Side-chain replacements in a nanobody against a heat-shock protein

The target is a heat-shock protein from Candidatus Aerophobetes: MAKKKDKVMVFPTVCAYHDEKDENLIIEVELPGVKKKDLKLEMTDEGFCASGERADSIYQACYSFLHEITLDEAKAKFDSGLLTITVPFQKPAKPKEIIIE

The starting nanobody, numbered sequentially along its chain, is: QVQLQESGGGLVQAGGSLRLSCAASGYTRHIRIMAWYRQAPGKEREFVAAINTLGTAYYADSVKGRFTISRDNAKNTVYLQMNSLKPEDTAVYYCAAQDFAGFRRTTYWGQGTQVTVSS

Predicted complex (target, then binder):
Amino acid sequence: MAKKKDKVMVFPTVCAYHDEKDENLIIEVELPGVKKKDLKLEMTDEGFCASGERADSIYQACYSFLHEITLDEAKAKFDSGLLTITVPFQKPAKPKEIIIE
Amino acid sequence: QVQLQESGGGLVQAGGSLRLSCAASGYTRHIRIMAWYRQAPGKEREFVAAINTLGTAYYADSVKGRFTISRDNAKNTVYLQMNSLKPEDTAVYYCAAQDFAGFRRTTYWGQGTQVTVSS
């Protein structure tokens, strides 16, 4: 009698890069065969986890932010098995001259 | 570096319960997923359960409804409550931690703890 294998945990491909104007962190997660209704994305100012369950596997991808980001303006799109997360960086403070006494 | 220490394994009769613990030490700030795997003699290591730092948990189908994974973030400890144990749950149980520094993923493993379920 053939045994049904349990689902396996899979860590999908994740790419992260800055956009052309260096204003956003762009994160792409490959989630082939995961349907949008089965996709879960949770984010805090420290990082995110994206997960999705298929019949034979559980996909999980997490990320720890290495820069300060603007959580309230983060956006995500999911299309054809690709999750794209856009996270704006916090704006830098203006430089100031420090007076040496 | 992260080190994992499992505890709580042992011998139990079928239908019984055990609770496994796995404490993580070292630089644990970027650990986002903690998981349990198991390996019976002559078989491949297989996934049992995982939990992320946000509390989302996943289970292998063979343990759903019987096992519960939980996490104490303050103690960097993950637990596996195993109820309604069956002889086929007999295995060495391994704790795993997934560290995510940006997109770079590193997996740390514990040494394993034996669970033996007798008929």

The structures are predicted, and every binding outcome is computed from them rather than measured.

The first mutant has glutamate in place of Gly102, in the nanobody's CDR3, and the predicted effect on binding is strongly negative. In the starting design, our template, the glycine makes a backbone-to-backbone hydrogen bond with target Ser64. The mutant cannot be placed reliably, perhaps because main chains this close leave little room for a charged side chain.

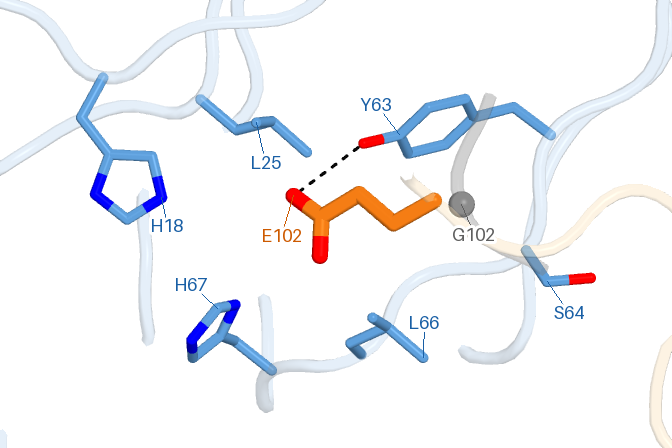
Glutamate (orange) in place of Gly102 (gray), with target residues in blue, including Tyr63, Ser64 and Leu66. Throughout, dashed lines are the polar contacts of just the one model drawn; the text counts only contacts that most of the models share.

As a result of histidine in place of Leu54, in CDR2, predicted affinity falls sharply. The leucine rests against target Glu42, whereas the mutant has no dependable binding mode. Glutamate has an aliphatic stem, and I suspect a nonpolar neighbour suits it better than a polar ring.

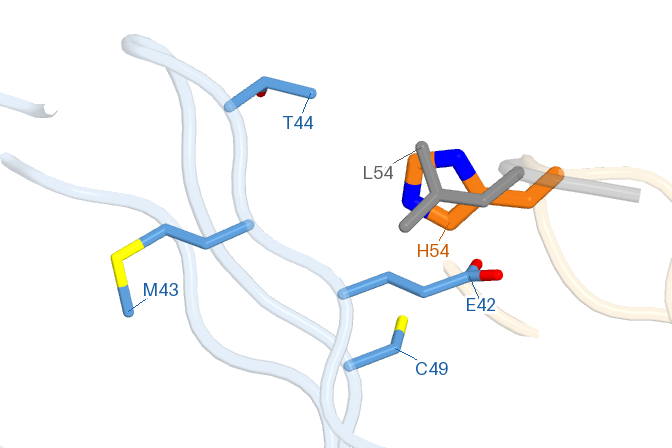
Histidine in place of Leu54, with target Glu42, Met43, Thr44 and Cys49.

Assuming the binder acquires arginine in place of Thr56, also in CDR2, the complex is expected to be less stable. The threonine hydrogen-bonds to both Lys40 and Glu42 of the target. The mutant's pose is uncertain, but a long cation would plausibly overshoot that pair and be repelled by the lysine.

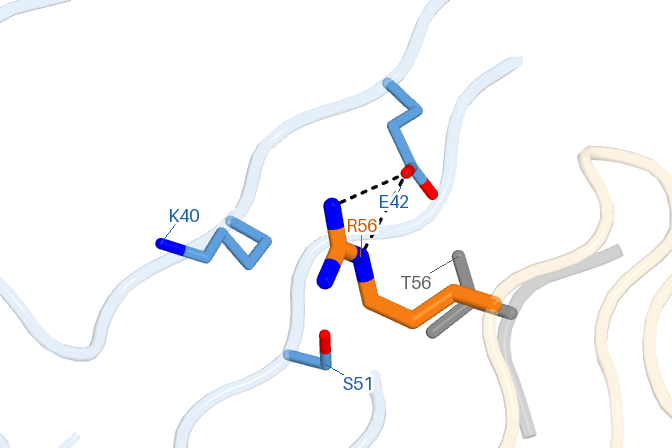
Arginine in place of Thr56, with target Lys40, Glu42 and Ser51.

For lysine in place of Leu54, predicted binding is much lower. One might imagine a salt bridge to target Glu42 taking over from the leucine's packing, but no convincing complex emerges. With histidine also faring badly, the position seems to value hydrophobic contact over polar or charge pairing.

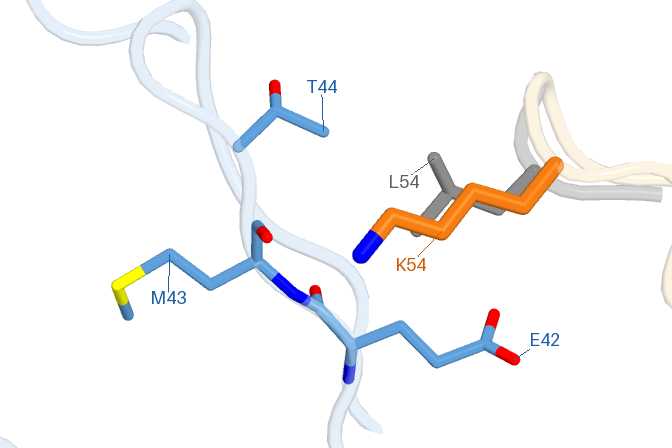
Lysine in place of Leu54, laid onto the template's pose, with target Glu42, Met43 and Thr44.

Consider valine in place of Phe100, in CDR3: probably looser than the template, by prediction. The phenylalanine lies against target Phe11 and Cys62 while its backbone hydrogen-bonds to target Ser64. The mutant gives no trustworthy pose. Valine is hydrophobic too, but presumably too short to cover the same surface.

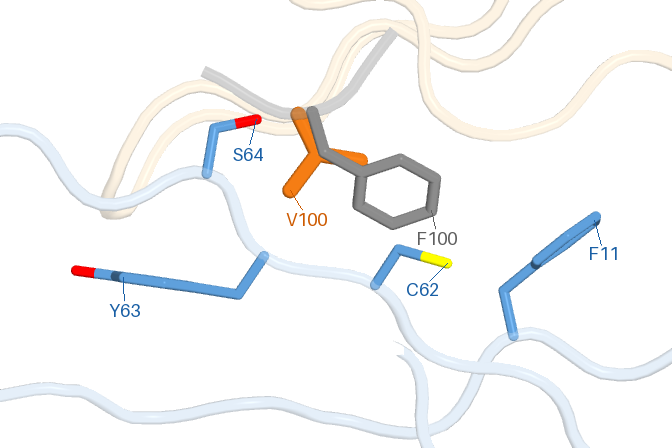
Valine in place of Phe100, with target Phe11, Cys62, Tyr63 and Ser64.

The computed effect of tryptophan in place of Arg105, in CDR3, is strongly negative. The arginine leans on target Phe11, and a guanidinium group is generally a good partner for an aromatic ring. The rigid indole may not fit the same space, though the mutant's placement is too doubtful to tell.

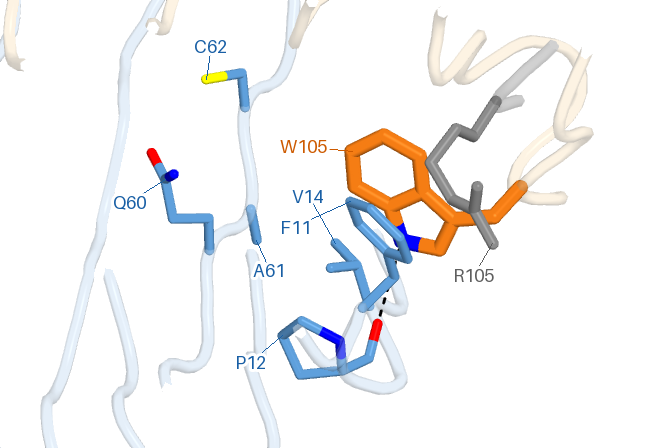
Tryptophan in place of Arg105, with target residues including Phe11, Pro12 and Val14.

As a result of alanine in place of Phe103, in CDR3, predicted affinity increases greatly. The phenylalanine touches target Tyr63; the alanine keeps that contact and adds target Val14, while binder Asn52 gains a hydrogen bond to target Gln60. A smaller side chain reaching an extra neighbour suggests that the ring was keeping the loop from settling. This mutant becomes the template.

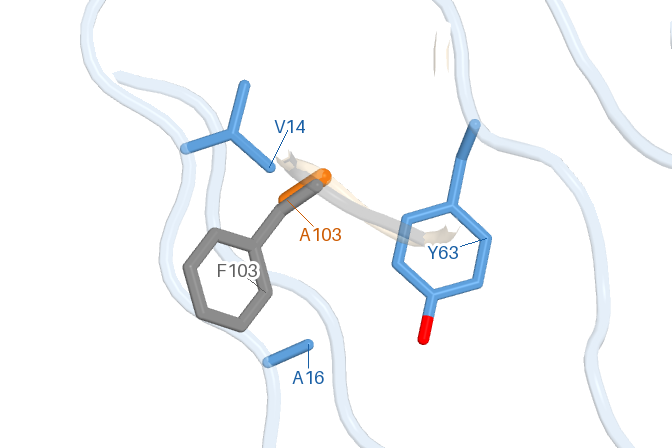
Alanine in place of Phe103, with target Val14, Ala16 and Tyr63.

If CDR3 then acquires tyrosine in place of Ala101, the modelled complex is more stable. The alanine has no consistent partner, whereas the tyrosine reaches target Leu66. That hydrophobic contact apparently outweighs the loss of the hydrogen bond between binder Asn52 and target Gln60. Tyr101 joins Ala103 in the template.

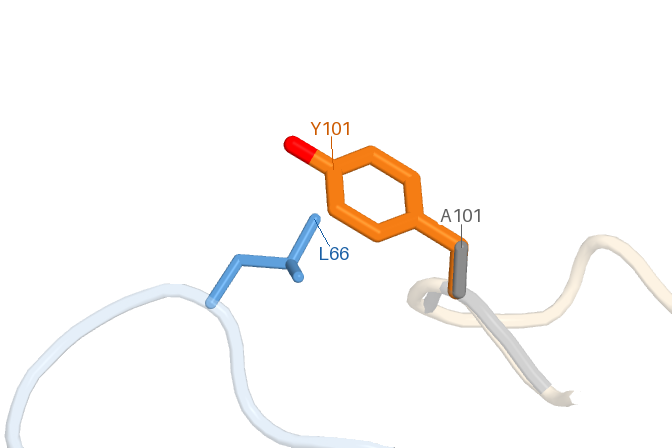
Tyrosine in place of Ala101, with target Leu66.

For phenylalanine in place of Tyr101, predicted binding is about steady. Either ring sits against target Leu66, so the benefit seems to come from the aromatic surface, with little owed to the hydroxyl. The template keeps its tyrosine.

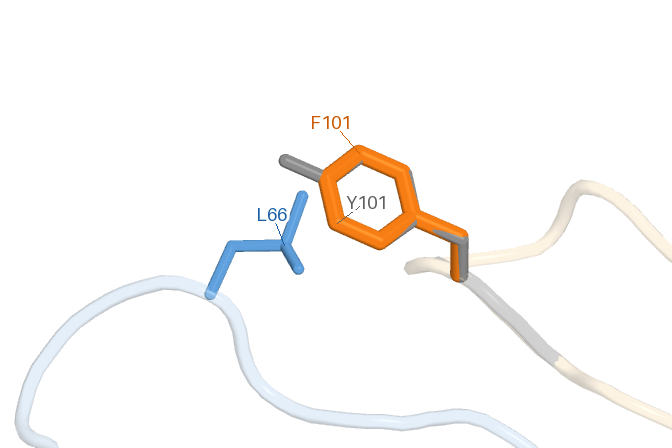
Phenylalanine in place of Tyr101, with target Leu66.

Take arginine in place of His30, in CDR1: as modelled, probably indistinguishable from the template. The histidine rests on target Ser64, which the arginine only grazes. Elsewhere, binder Ala50 closes on target Met9 and binder Asn52 parts from target Cys49. These shifts seem to matter little or cancel out, and His30 stays.

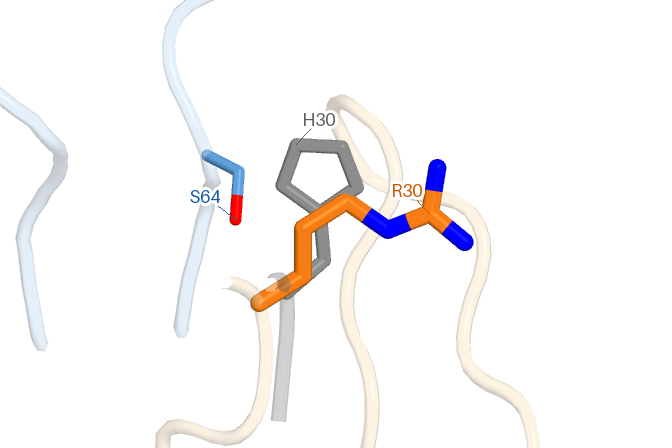
Arginine in place of His30, with target Ser64.

The effect of tyrosine in place of Asn52, in CDR2, is predicted to be negative. The asparagine hydrogen-bonds to target Glu42 and touches target Cys49. The tyrosine gives up that bond, spreads across target Cys49, Ser51 and Gln60, and hydrogen-bonds to the glutamine. Binder Arg32 and Leu54 gain contacts, but binder Thr56 loses its bond to target Lys40, and binder Tyr58 and Asp61 come away from target Gln60 and Lys7, respectively. The ring appears to make room for itself at its neighbours' expense.

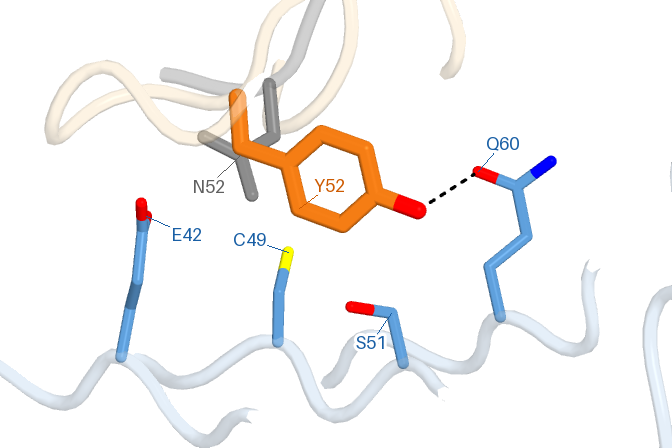
Tyrosine in place of Asn52, with target Glu42, Cys49, Ser51 and Gln60.

As a result of histidine in place of Ala50, in CDR2, computed affinity decreases. The alanine just brushes target Met9 and Gln60; the histidine presses on both and hydrogen-bonds to the glutamine. However, binder Asn52 loses its bond to target Glu42, and binder Tyr58 and Asp61 again lose their packing on target Gln60 and Lys7. Filling this space probably disturbs a better arrangement around it.

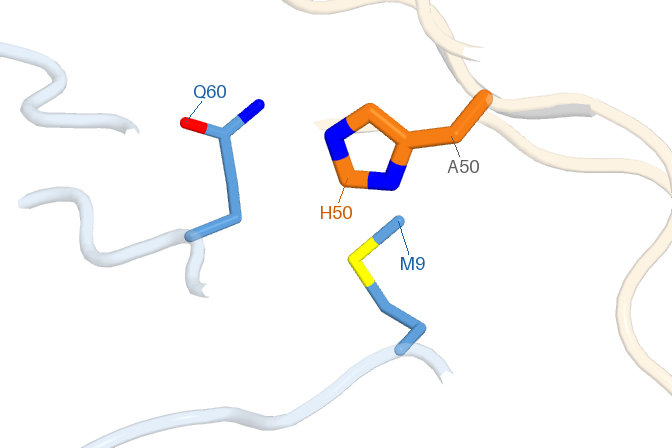
Histidine in place of Ala50, with target Met9 and Gln60.

Assuming the binder takes aspartate in place of Ala103, the complex is predicted to be less stable. The aspartate retains the contacts with target Val14 and Tyr63 and even adds a hydrogen bond to the backbone of target Ala16, so contacts alone do not explain the result. Stripping water from a carboxylate may cost more than that bond repays. Since alanine also beats phenylalanine, the site seems to want something both small and nonpolar.

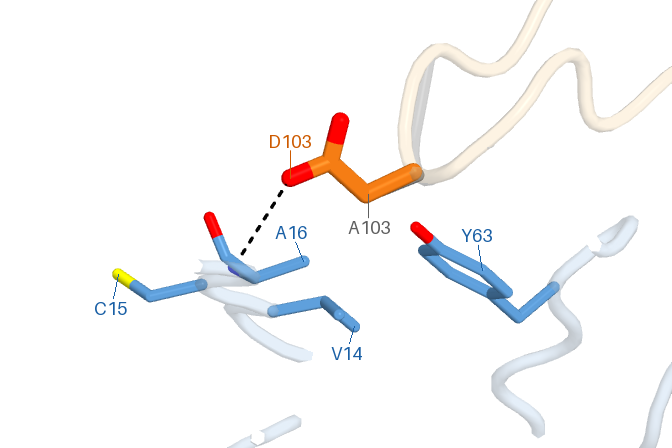
Aspartate in place of Ala103, with target Val14, Cys15, Ala16 and Tyr63.

For histidine in place of Ile33, in CDR1, modelled binding is much lower. The isoleucine fits against target Gln60 and Cys62. The histidine keeps the glutamine but trades the cysteine for target Phe11, and binder Tyr58 loses touch with target Gln60. A flat, polar ring is likely a poor substitute for a branched hydrocarbon on this strand.

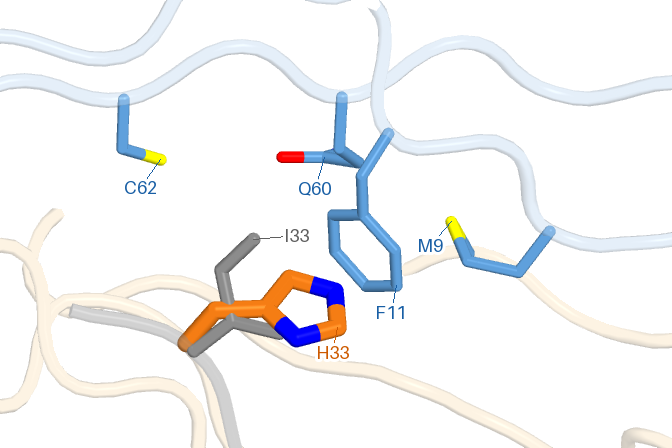
Histidine in place of Ile33, with target Met9, Phe11, Gln60 and Cys62.

Consider lysine in place of Thr56: the prediction is that it probably binds more loosely than the template. The threonine's hydrogen bonds to target Lys40 and Glu42 disappear, the lysine finds no lasting partner, and binder Asn52 also lets go of target Glu42. As with arginine, a long positive side chain seems unable to stand in for a short hydroxyl that can both donate and accept.

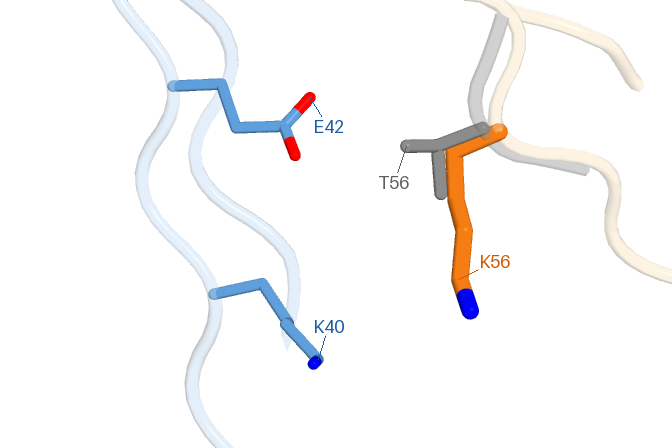
Lysine in place of Thr56, with target Lys40 and Glu42.

The predicted effect of serine in place of Phe100 is strongly negative. In this template the phenylalanine covers target Cys62, with its backbone bonded to target Ser64. Serine keeps both interactions and adds hydrogen bonds to the backbone of each. Binder His30 and Ile33 gain contacts, binder Asn52 switches from target Glu42 to Gln60, and binder Tyr58 leaves that glutamine. These exchanges hardly account for so large a drop; taken with valine, they suggest that the ring's broad nonpolar surface is what matters.

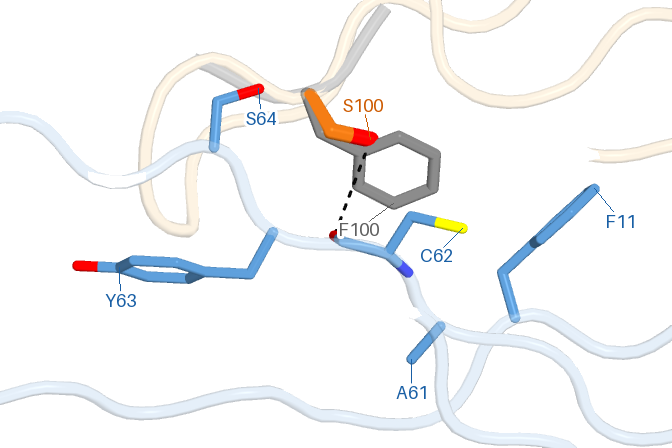
Serine in place of Phe100, with target residues including Phe11, Cys62 and Ser64.

As a result of phenylalanine in place of Gln98, in CDR3, predicted affinity increases. The glutamine contacts target Phe11, while the new ring engages both Phe11 and Met9. Binder Arg32, Phe47 and Ala50 gain packing on target Glu46, Val8 and Met9, respectively, though binder Asn52 and Ala60 slip off target Cys49 and Asp6. An aromatic ring plausibly matches this hydrophobic patch better than an amide does, and Phe98 is carried into the template.

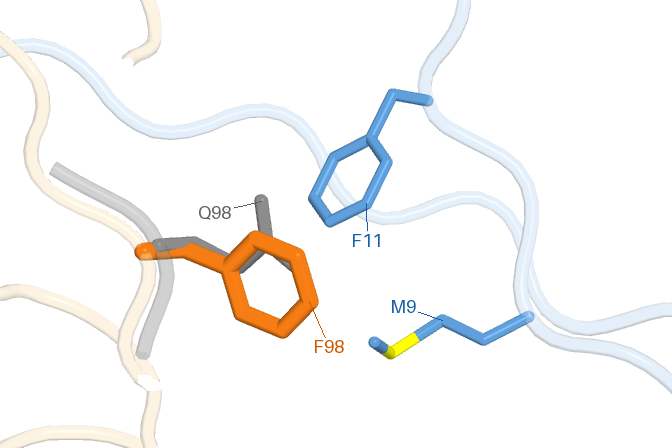
Phenylalanine in place of Gln98, with target Met9 and Phe11.

If the binder acquires arginine in place of Asn52, the complex is expected to be less stable. The asparagine's hydrogen bond to target Glu42 becomes a salt bridge, and the arginine also touches target Cys49 and hydrogen-bonds to target Ser51 and Gln60. Against that, binder Phe47 loses target Val8, and binder Thr56 loses its bond to target Lys40. Tyrosine breaks the same bond, so bulk here may upset the surrounding polar network.

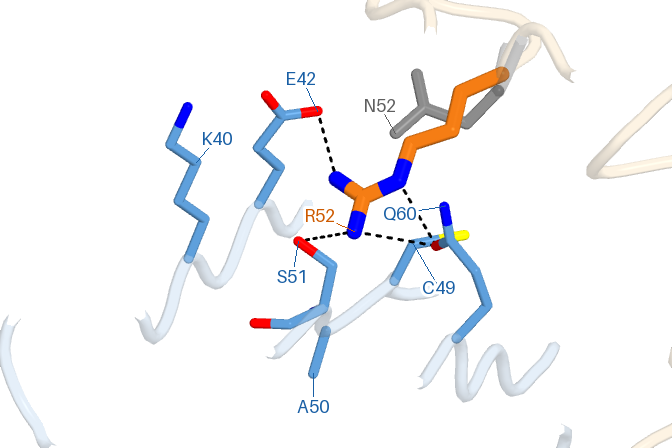
Arginine in place of Asn52, with target residues including Lys40, Glu42, Cys49, Ser51 and Gln60.

The best design of the series has phenylalanine in place of Gln98, tyrosine in place of Ala101 and alanine in place of Phe103. Its interface is modelled with confidence, and it is predicted to bind far better than the starting nanobody.

Its sequence is: QVQLQESGGGLVQAGGSLRLSCAASGYTRHIRIMAWYRQAPGKEREFVAAINTLGTAYYADSVKGRFTISRDNAKNTVYLQMNSLKPEDTAVYYCAAFDFYGARRTTYWGQGTQVTVSS

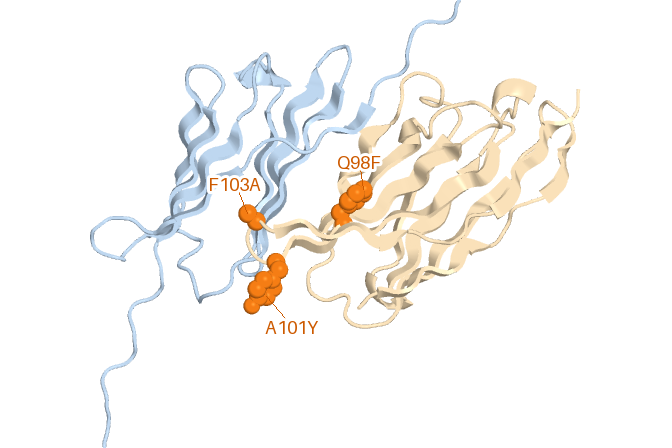
The whole final complex, with the target in pale blue, the binder in pale orange and the side chains that differ from the start as orange spheres.

For this target, the predictions favor a CDR3 with hydrophobic side chains sized to their sites. That means aromatic rings at binder position 98 against target Met9 and Phe11, at 100 against target Phe11 and Cys62, and at 101 against target Leu66, where tyrosine and phenylalanine serve about equally. The loop then does best with small residues: glycine at 102, bonded through its backbone to target Ser64, and alanine at 103 beside target Val14 and Tyr63. Arginine is preferred to tryptophan at binder position 105.

In the other loops, they favor aliphatic side chains at binder position 33, on target Gln60 and Cys62, and at 54, on target Glu42. Binder Asn52 and Thr56 supply short polar groups for target Glu42, with the threonine also reaching target Lys40. Binder position 50 does better small, while 30 accepts histidine or arginine.

The predictions argue against long cations near target Lys40 and Glu42, acids at binder positions 102 and 103, histidine at the aliphatic positions, extra bulk at 50, 52 or 103, and removal of the ring at 100. An added hydrogen bond or salt bridge is a poor guide here, since several mutants gain one and still have lower predicted affinity.